User: The target is the histidine phosphotransferase ChpT C-terminal domain-containing protein from Alphaproteobacteria.

Target sequence: MSNKIQLRVAELMCSRLCHDLISPISAINNGIELMNENDEGIIDSSIELLGTSAKQALDRLSFYRVAFGLAGGGAIISWNEIRNILEIFAAERKTTIVWTREPQPPDENISHILAKLVVNIVYLAMECLPRGGVISVDNLEQKAPEPIVVRLEGPKCNLRDDVQSGLIPDLPIEQLSVRNIVAYLATSFAICLGKSLKVRDENSNSIVITIS

Starting minibinder sequence: SYEEKVKELLDRFEELFKKLEENEENDEIMDKLDDFLDNIGDYGSEREFQAGLYFEFLYELIKSGMYKAAEKLVEMHFDELEEIYNMVMKVLQ

The two are predicted to dock like this:
């Protein structure tokens, strides 16, 4: 992989991270500014916003440390911790995750690459659910010869073309974008495991992602 | 007066946000707004970037019923908010 594509990927990951963290952080700063106006009605409202915004920032940061950072597996973090981070991030987006045949025991670490794959696939799935919904993840345990199956269902469930383009193996650098970088990462981690990622529409409000 | 200008701009934002909520099902309108705000985040001047952040925060204040805080925000950052209001209206035409 060329040095230019590696730098571009890093830029797009940083852009994605900054976009998602800037809003709650700026709300904290603006809330503090309002508190300095020394008005009782404003102070009470601002404290509530600070609490909400701080929680959002921390939850999102925890997710990105796993999705893009070094916290995604190995000796650093257990499956149970990854699951909790994903469920909290999804709940903010009105999405429930259902796990079947998940890694056991849940307090042990999972492989780094598998952790990265599952986190980025769930992230991709959430982008397909603009109104929230349900994501079902099956067979992460990998004790059966069957593929990993991720099923997503919800109102207006759709894989946008400008996201789907990231699923193309060996995508040219000029076609990488903030919108398709997560799909690109998920595909790349699947390849690292010797697997391929396939997406199909199941019906008008559901999509199935198969990693085999 | 300045106080009157602040209330007038706040009224314009309230009307804008009401229209956006009425059109939340309209992917074309919402995608245009999202693309505009993302573009400011990536390529905008520091002033434009900051104005976008005030726009998003104002929306949260009004949506939460915090109208006194919203009015104060408009008072404190009038020029930035007026500028972003005009840019958003142009995008949504």

Advisor: All structures and outcomes here are computed predictions rather than measurements, so real binding may differ.

User: What does E25W do to the binder?

Advisor: Predicted affinity stays about the same. In a binder loop, E25 lies against target R131, forms a salt bridge with it and makes a backbone hydrogen bond to target K156. Tryptophan finds no lasting partner, and binder K68 loses its packing against target I42. The loop contacts seem to contribute little, and the starting design stays.

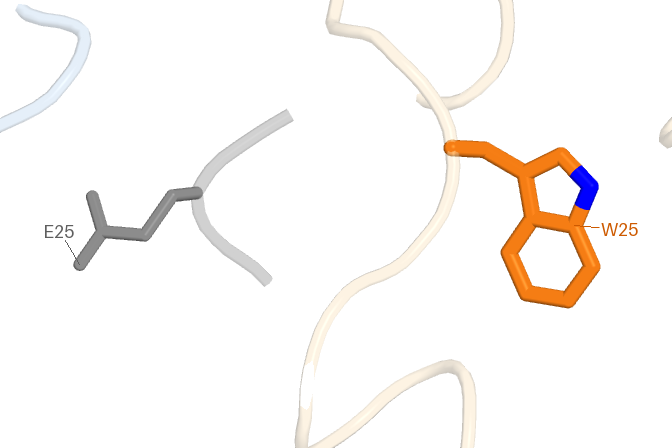
Binder substitution E25W, with the old binder laid onto the new pose, the old side chain gray and the new one orange; target residues, otherwise blue, are too distant to be drawn. Only one of the repeated predictions is pictured each time, with dashes for its possible hydrogen bonds; only those that persist from model to model count as bonds in the text.

User: What about D42Y?

Advisor: This mutant is predicted to bind better. In the binder's second helix, D42 only makes a hydrogen bond to target S15, whereas tyrosine rests against target S15, R16, H19 and V178. The broad ring probably covers a surface that the short aspartate cannot. Binder D35 also gains a salt bridge with target R160. D42Y is carried forward.

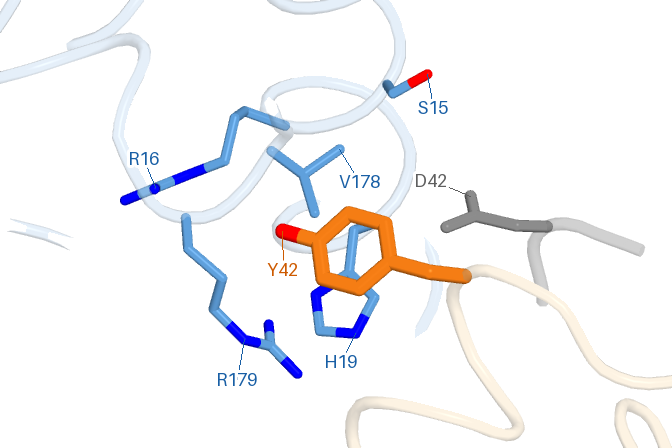
Binder substitution D42Y with target S15, R16, H19, V178 and R179.

User: And A69I on top of that?

Advisor: Computed binding goes down sharply. A69, in the binder's fourth helix, only grazes target L34 and I42, and with isoleucine the binder can no longer be placed reliably. There may be too little room for a branched side chain, though no dependable structure shows this. Alanine stays.

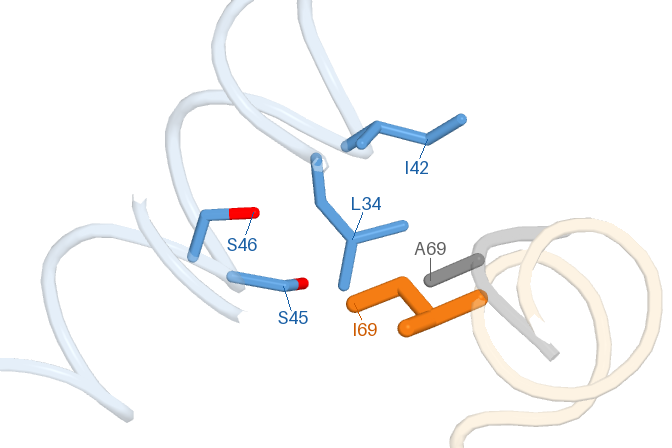
Binder substitution A69I with target L34, I42, S45 and S46.

User: How does M66Y fare?

Advisor: It is predicted to bind far worse. M66 sits in a binder loop against target S45, and the tyrosine mutant has no trustworthy bound arrangement. A flexible methionine may fit where a rigid ring cannot. The best design so far still carries only D42Y.

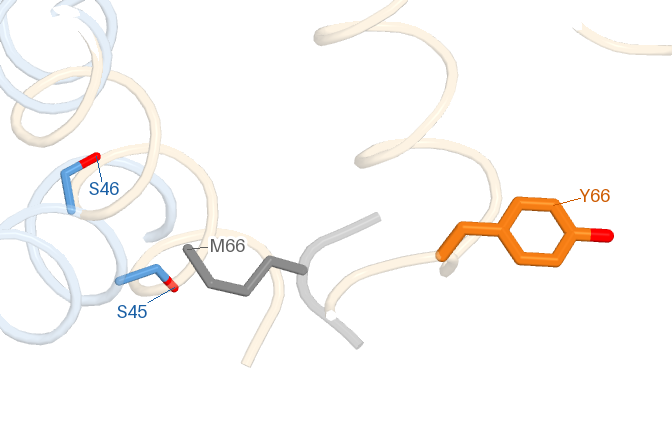
Binder substitution M66Y, laid onto the earlier design's pose, with target S45 and S46.

User: What happens with N39D/F57Y?

Advisor: Predicted affinity rises. In the second helix, binder N39 hardly reaches target R179, while the negatively charged aspartate forms a salt bridge with it. In the third helix, Y57 keeps the ring's contacts with target A27, N30, L34 and L49 and adds a hydrogen bond to the backbone of target G31. Binder L61 also gains packing against target L49, and binder M66 against target E48 and L49. Either substitution could be responsible, since neither appears alone. Both are kept.

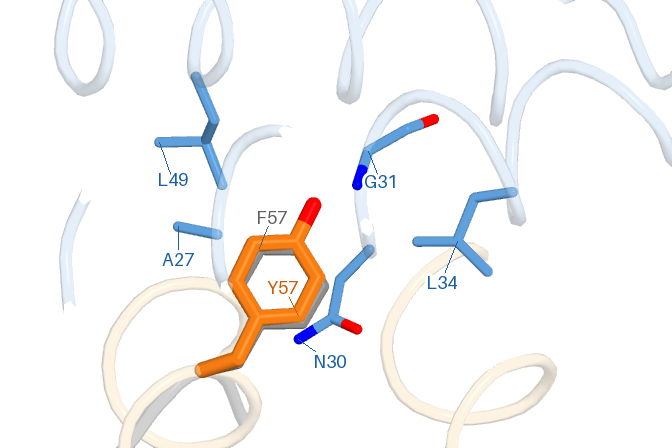
Binder substitution F57Y with target A27, N30, G31, L34 and L49.

User: What does E25W do in this background?

Advisor: Computed binding is essentially unchanged. Here binder E25 makes only a backbone hydrogen bond to target R131. Tryptophan holds no steady contact, and binder E24 loses its own backbone bond to R131, again suggesting that this loop matters little. The substitution is not kept.

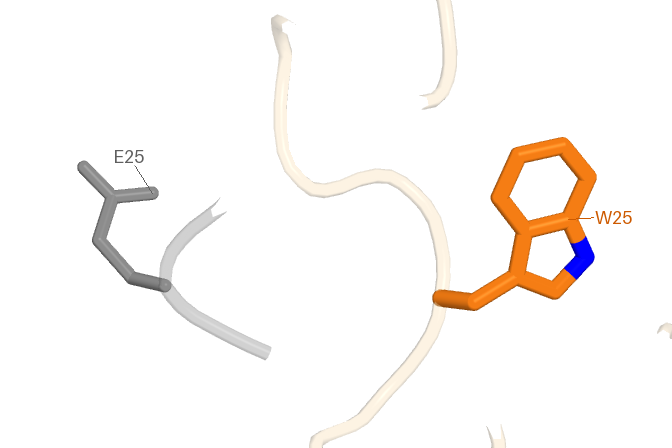
Binder substitution E25W, with the old binder laid onto the new pose and no target residue near enough to draw.

User: And E25D?

Advisor: The mutant is predicted to bind about as well as the best design so far. Aspartate preserves the charge but only brushes target R131, and the backbone hydrogen bond goes at no evident cost. E25 remains.

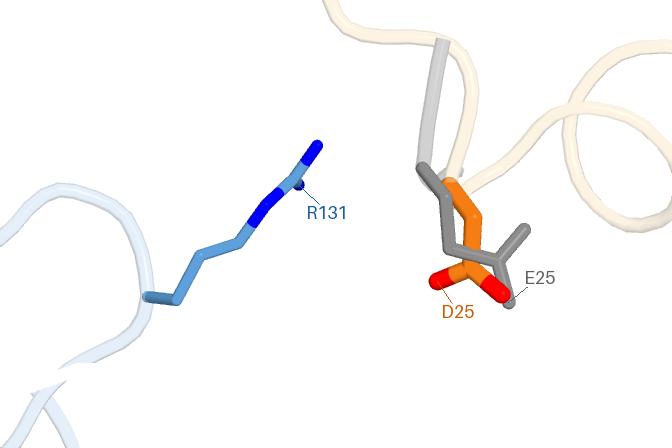
Binder substitution E25D with target R131.

User: What is the effect of Y42Q?

Advisor: Predicted affinity decreases. Glutamine still meets target H19 and V178 but gives up tyrosine's contacts with S15 and R16. The narrower, more flexible side chain probably covers this patch less well, so Y42 stays.

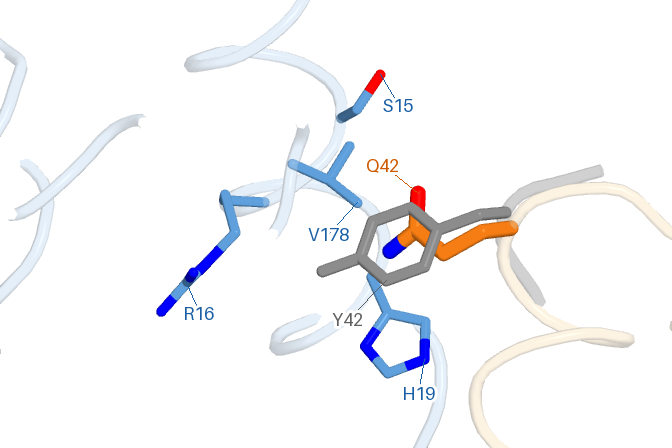
Binder substitution Y42Q with target S15, R16, H19 and V178.

User: How about K72W?

Advisor: Computed binding goes down. From the binder's fourth helix, K72 lies along target L34, E37 and I42 and pairs its charge with E37. Tryptophan contacts target E33, L34 and E37, leaving I42 and replacing the salt bridge with a hydrogen bond. Binder A69 gains packing against target L34, but binder L61, M66 and M76 lose theirs against target L49, E48 and E33, respectively. Both the lost charge and the disturbed packing may contribute. K72 is retained.

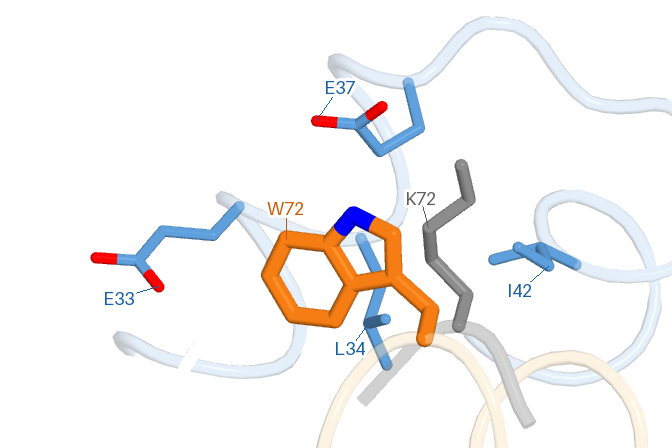
Binder substitution K72W with target E33, L34, E37 and I42.

User: What does L73F give?

Advisor: Predicted affinity increases. L73, also in the fourth helix, makes only glancing contact with target L34, while phenylalanine settles against both N30 and L34. The larger ring appears to fill space that leucine leaves open. The gain comes despite the loss of binder E24's backbone bond to target R131 and binder D35's salt bridge with target R179. L73F joins the best design so far.

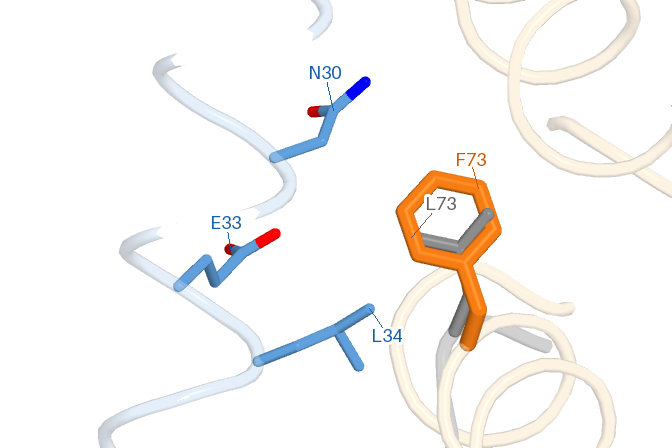
Binder substitution L73F with target N30, E33 and L34.

User: And F73D?

Advisor: This one is predicted to bind worse. Aspartate loses the ring's packing against target N30 and scarcely reaches L34. A short, charged group is probably a poor partner for that leucine, particularly with the acidic target E33 nearby. F73 stays.

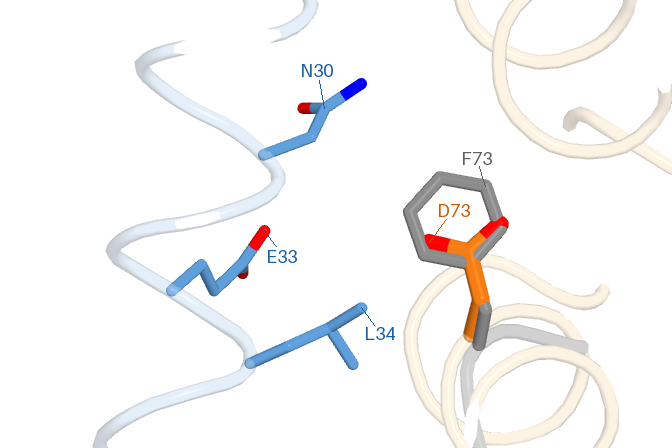
Binder substitution F73D with target N30, E33 and L34.

User: What about M30W?

Advisor: Predicted affinity holds roughly level. M30, in the binder's second helix, only skims target R131, and tryptophan makes no persistent contact, so the extra bulk seems to go unused. Binder D35 regains its salt bridge with target R179 without a clear benefit. M30 remains.

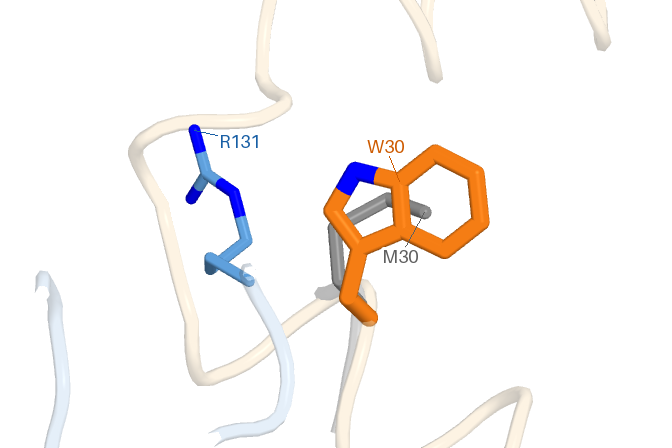
Binder substitution M30W with target R131.

User: How does F73Y compare with the best design so far?

Advisor: Predicted affinity falls. Tyrosine keeps the packing against target N30 and L34 and adds a hydrogen bond to N30, while binder E24 recovers its backbone bond to target R131. However, binder Y54 no longer rests on target N30. The hydroxyl may displace that neighbor, or cost more to remove from water than its new bond repays. Phenylalanine is kept.

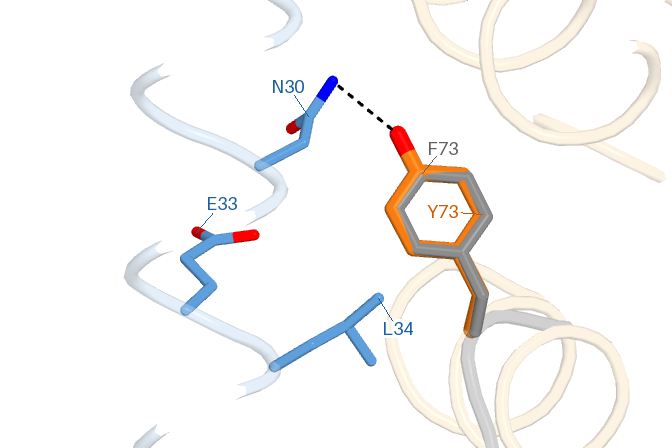
Binder substitution F73Y with target N30, E33 and L34.

User: What happens with Y42D?

Advisor: Computed binding goes down. The restored aspartate makes only faint contact with target H19, where tyrosine spans S15, R16, H19 and V178. This agrees with the glutamine mutant in suggesting that the patch favors a broad ring. Y42 stays.

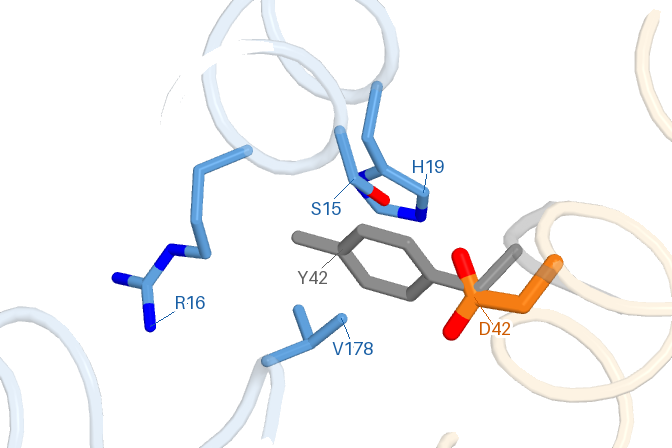
Binder substitution Y42D with target S15, R16, H19 and V178.

User: And F49L?

Advisor: The mutant is predicted to bind better. F49, in the binder's third helix, lies against target I22, whereas leucine has no consistent contact with the target. The contacts do not explain this gain. F49L is carried forward.

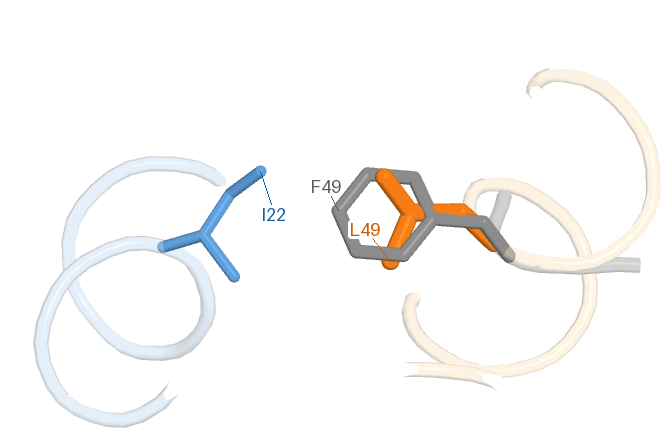
Binder substitution F49L with target I22.

User: Which design is best overall?

Advisor: It is N39D/D42Y/F49L/F57Y/L73F, which is predicted to bind far better than the starting design and has a confidently modelled interface.

Its sequence: SYEEKVKELLDRFEELFKKLEENEENDEIMDKLDDFLDDIGYYGSERELQAGLYFEYLYELIKSGMYKAAEKFVEMHFDELEEIYNMVMKVLQ

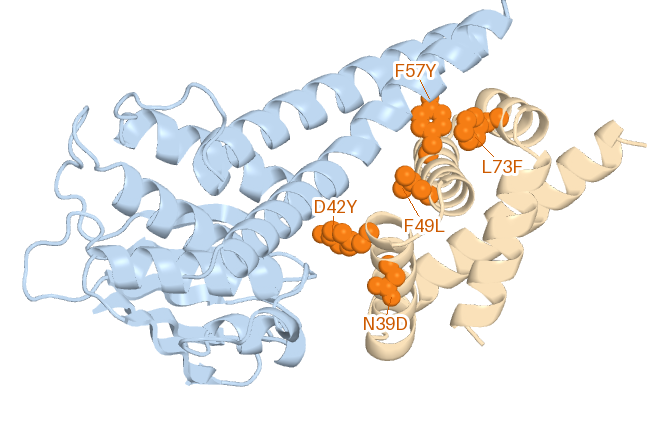
The whole final complex, with the target pale blue, the binder pale orange and the side chains that differ from the start as orange spheres.

User: What does this target want from a binder?

Advisor: The predictions favor aromatic rings on two patches. Binder Y42 covers target S15, R16, H19 and V178, where aspartate and glutamine do less well. Binder Y57 and F73 share the helical surface around target N30 and L34, and at position 73 phenylalanine is preferred to leucine, aspartate and tyrosine. Binder L53, Y54, L61 and M66 extend the packing along the target's helices.

Complementary charges surround this packing. Binder D27, D35 and D39 face the target's basic R131, K156, R160 and R179, while binder K68 and K72 pair with target D39 and E37. The benefit of binder D39 and Y57 is seen only as a pair, and leucine is favored over phenylalanine at binder position 49 for no evident reason. The substitutions at binder positions 25 and 30 make little difference.

For predicted affinity, it is best to keep binder position 69 small, 66 flexible and 72 a lysine, avoiding the bulkier replacements tried there, and to keep polar or charged groups off position 73.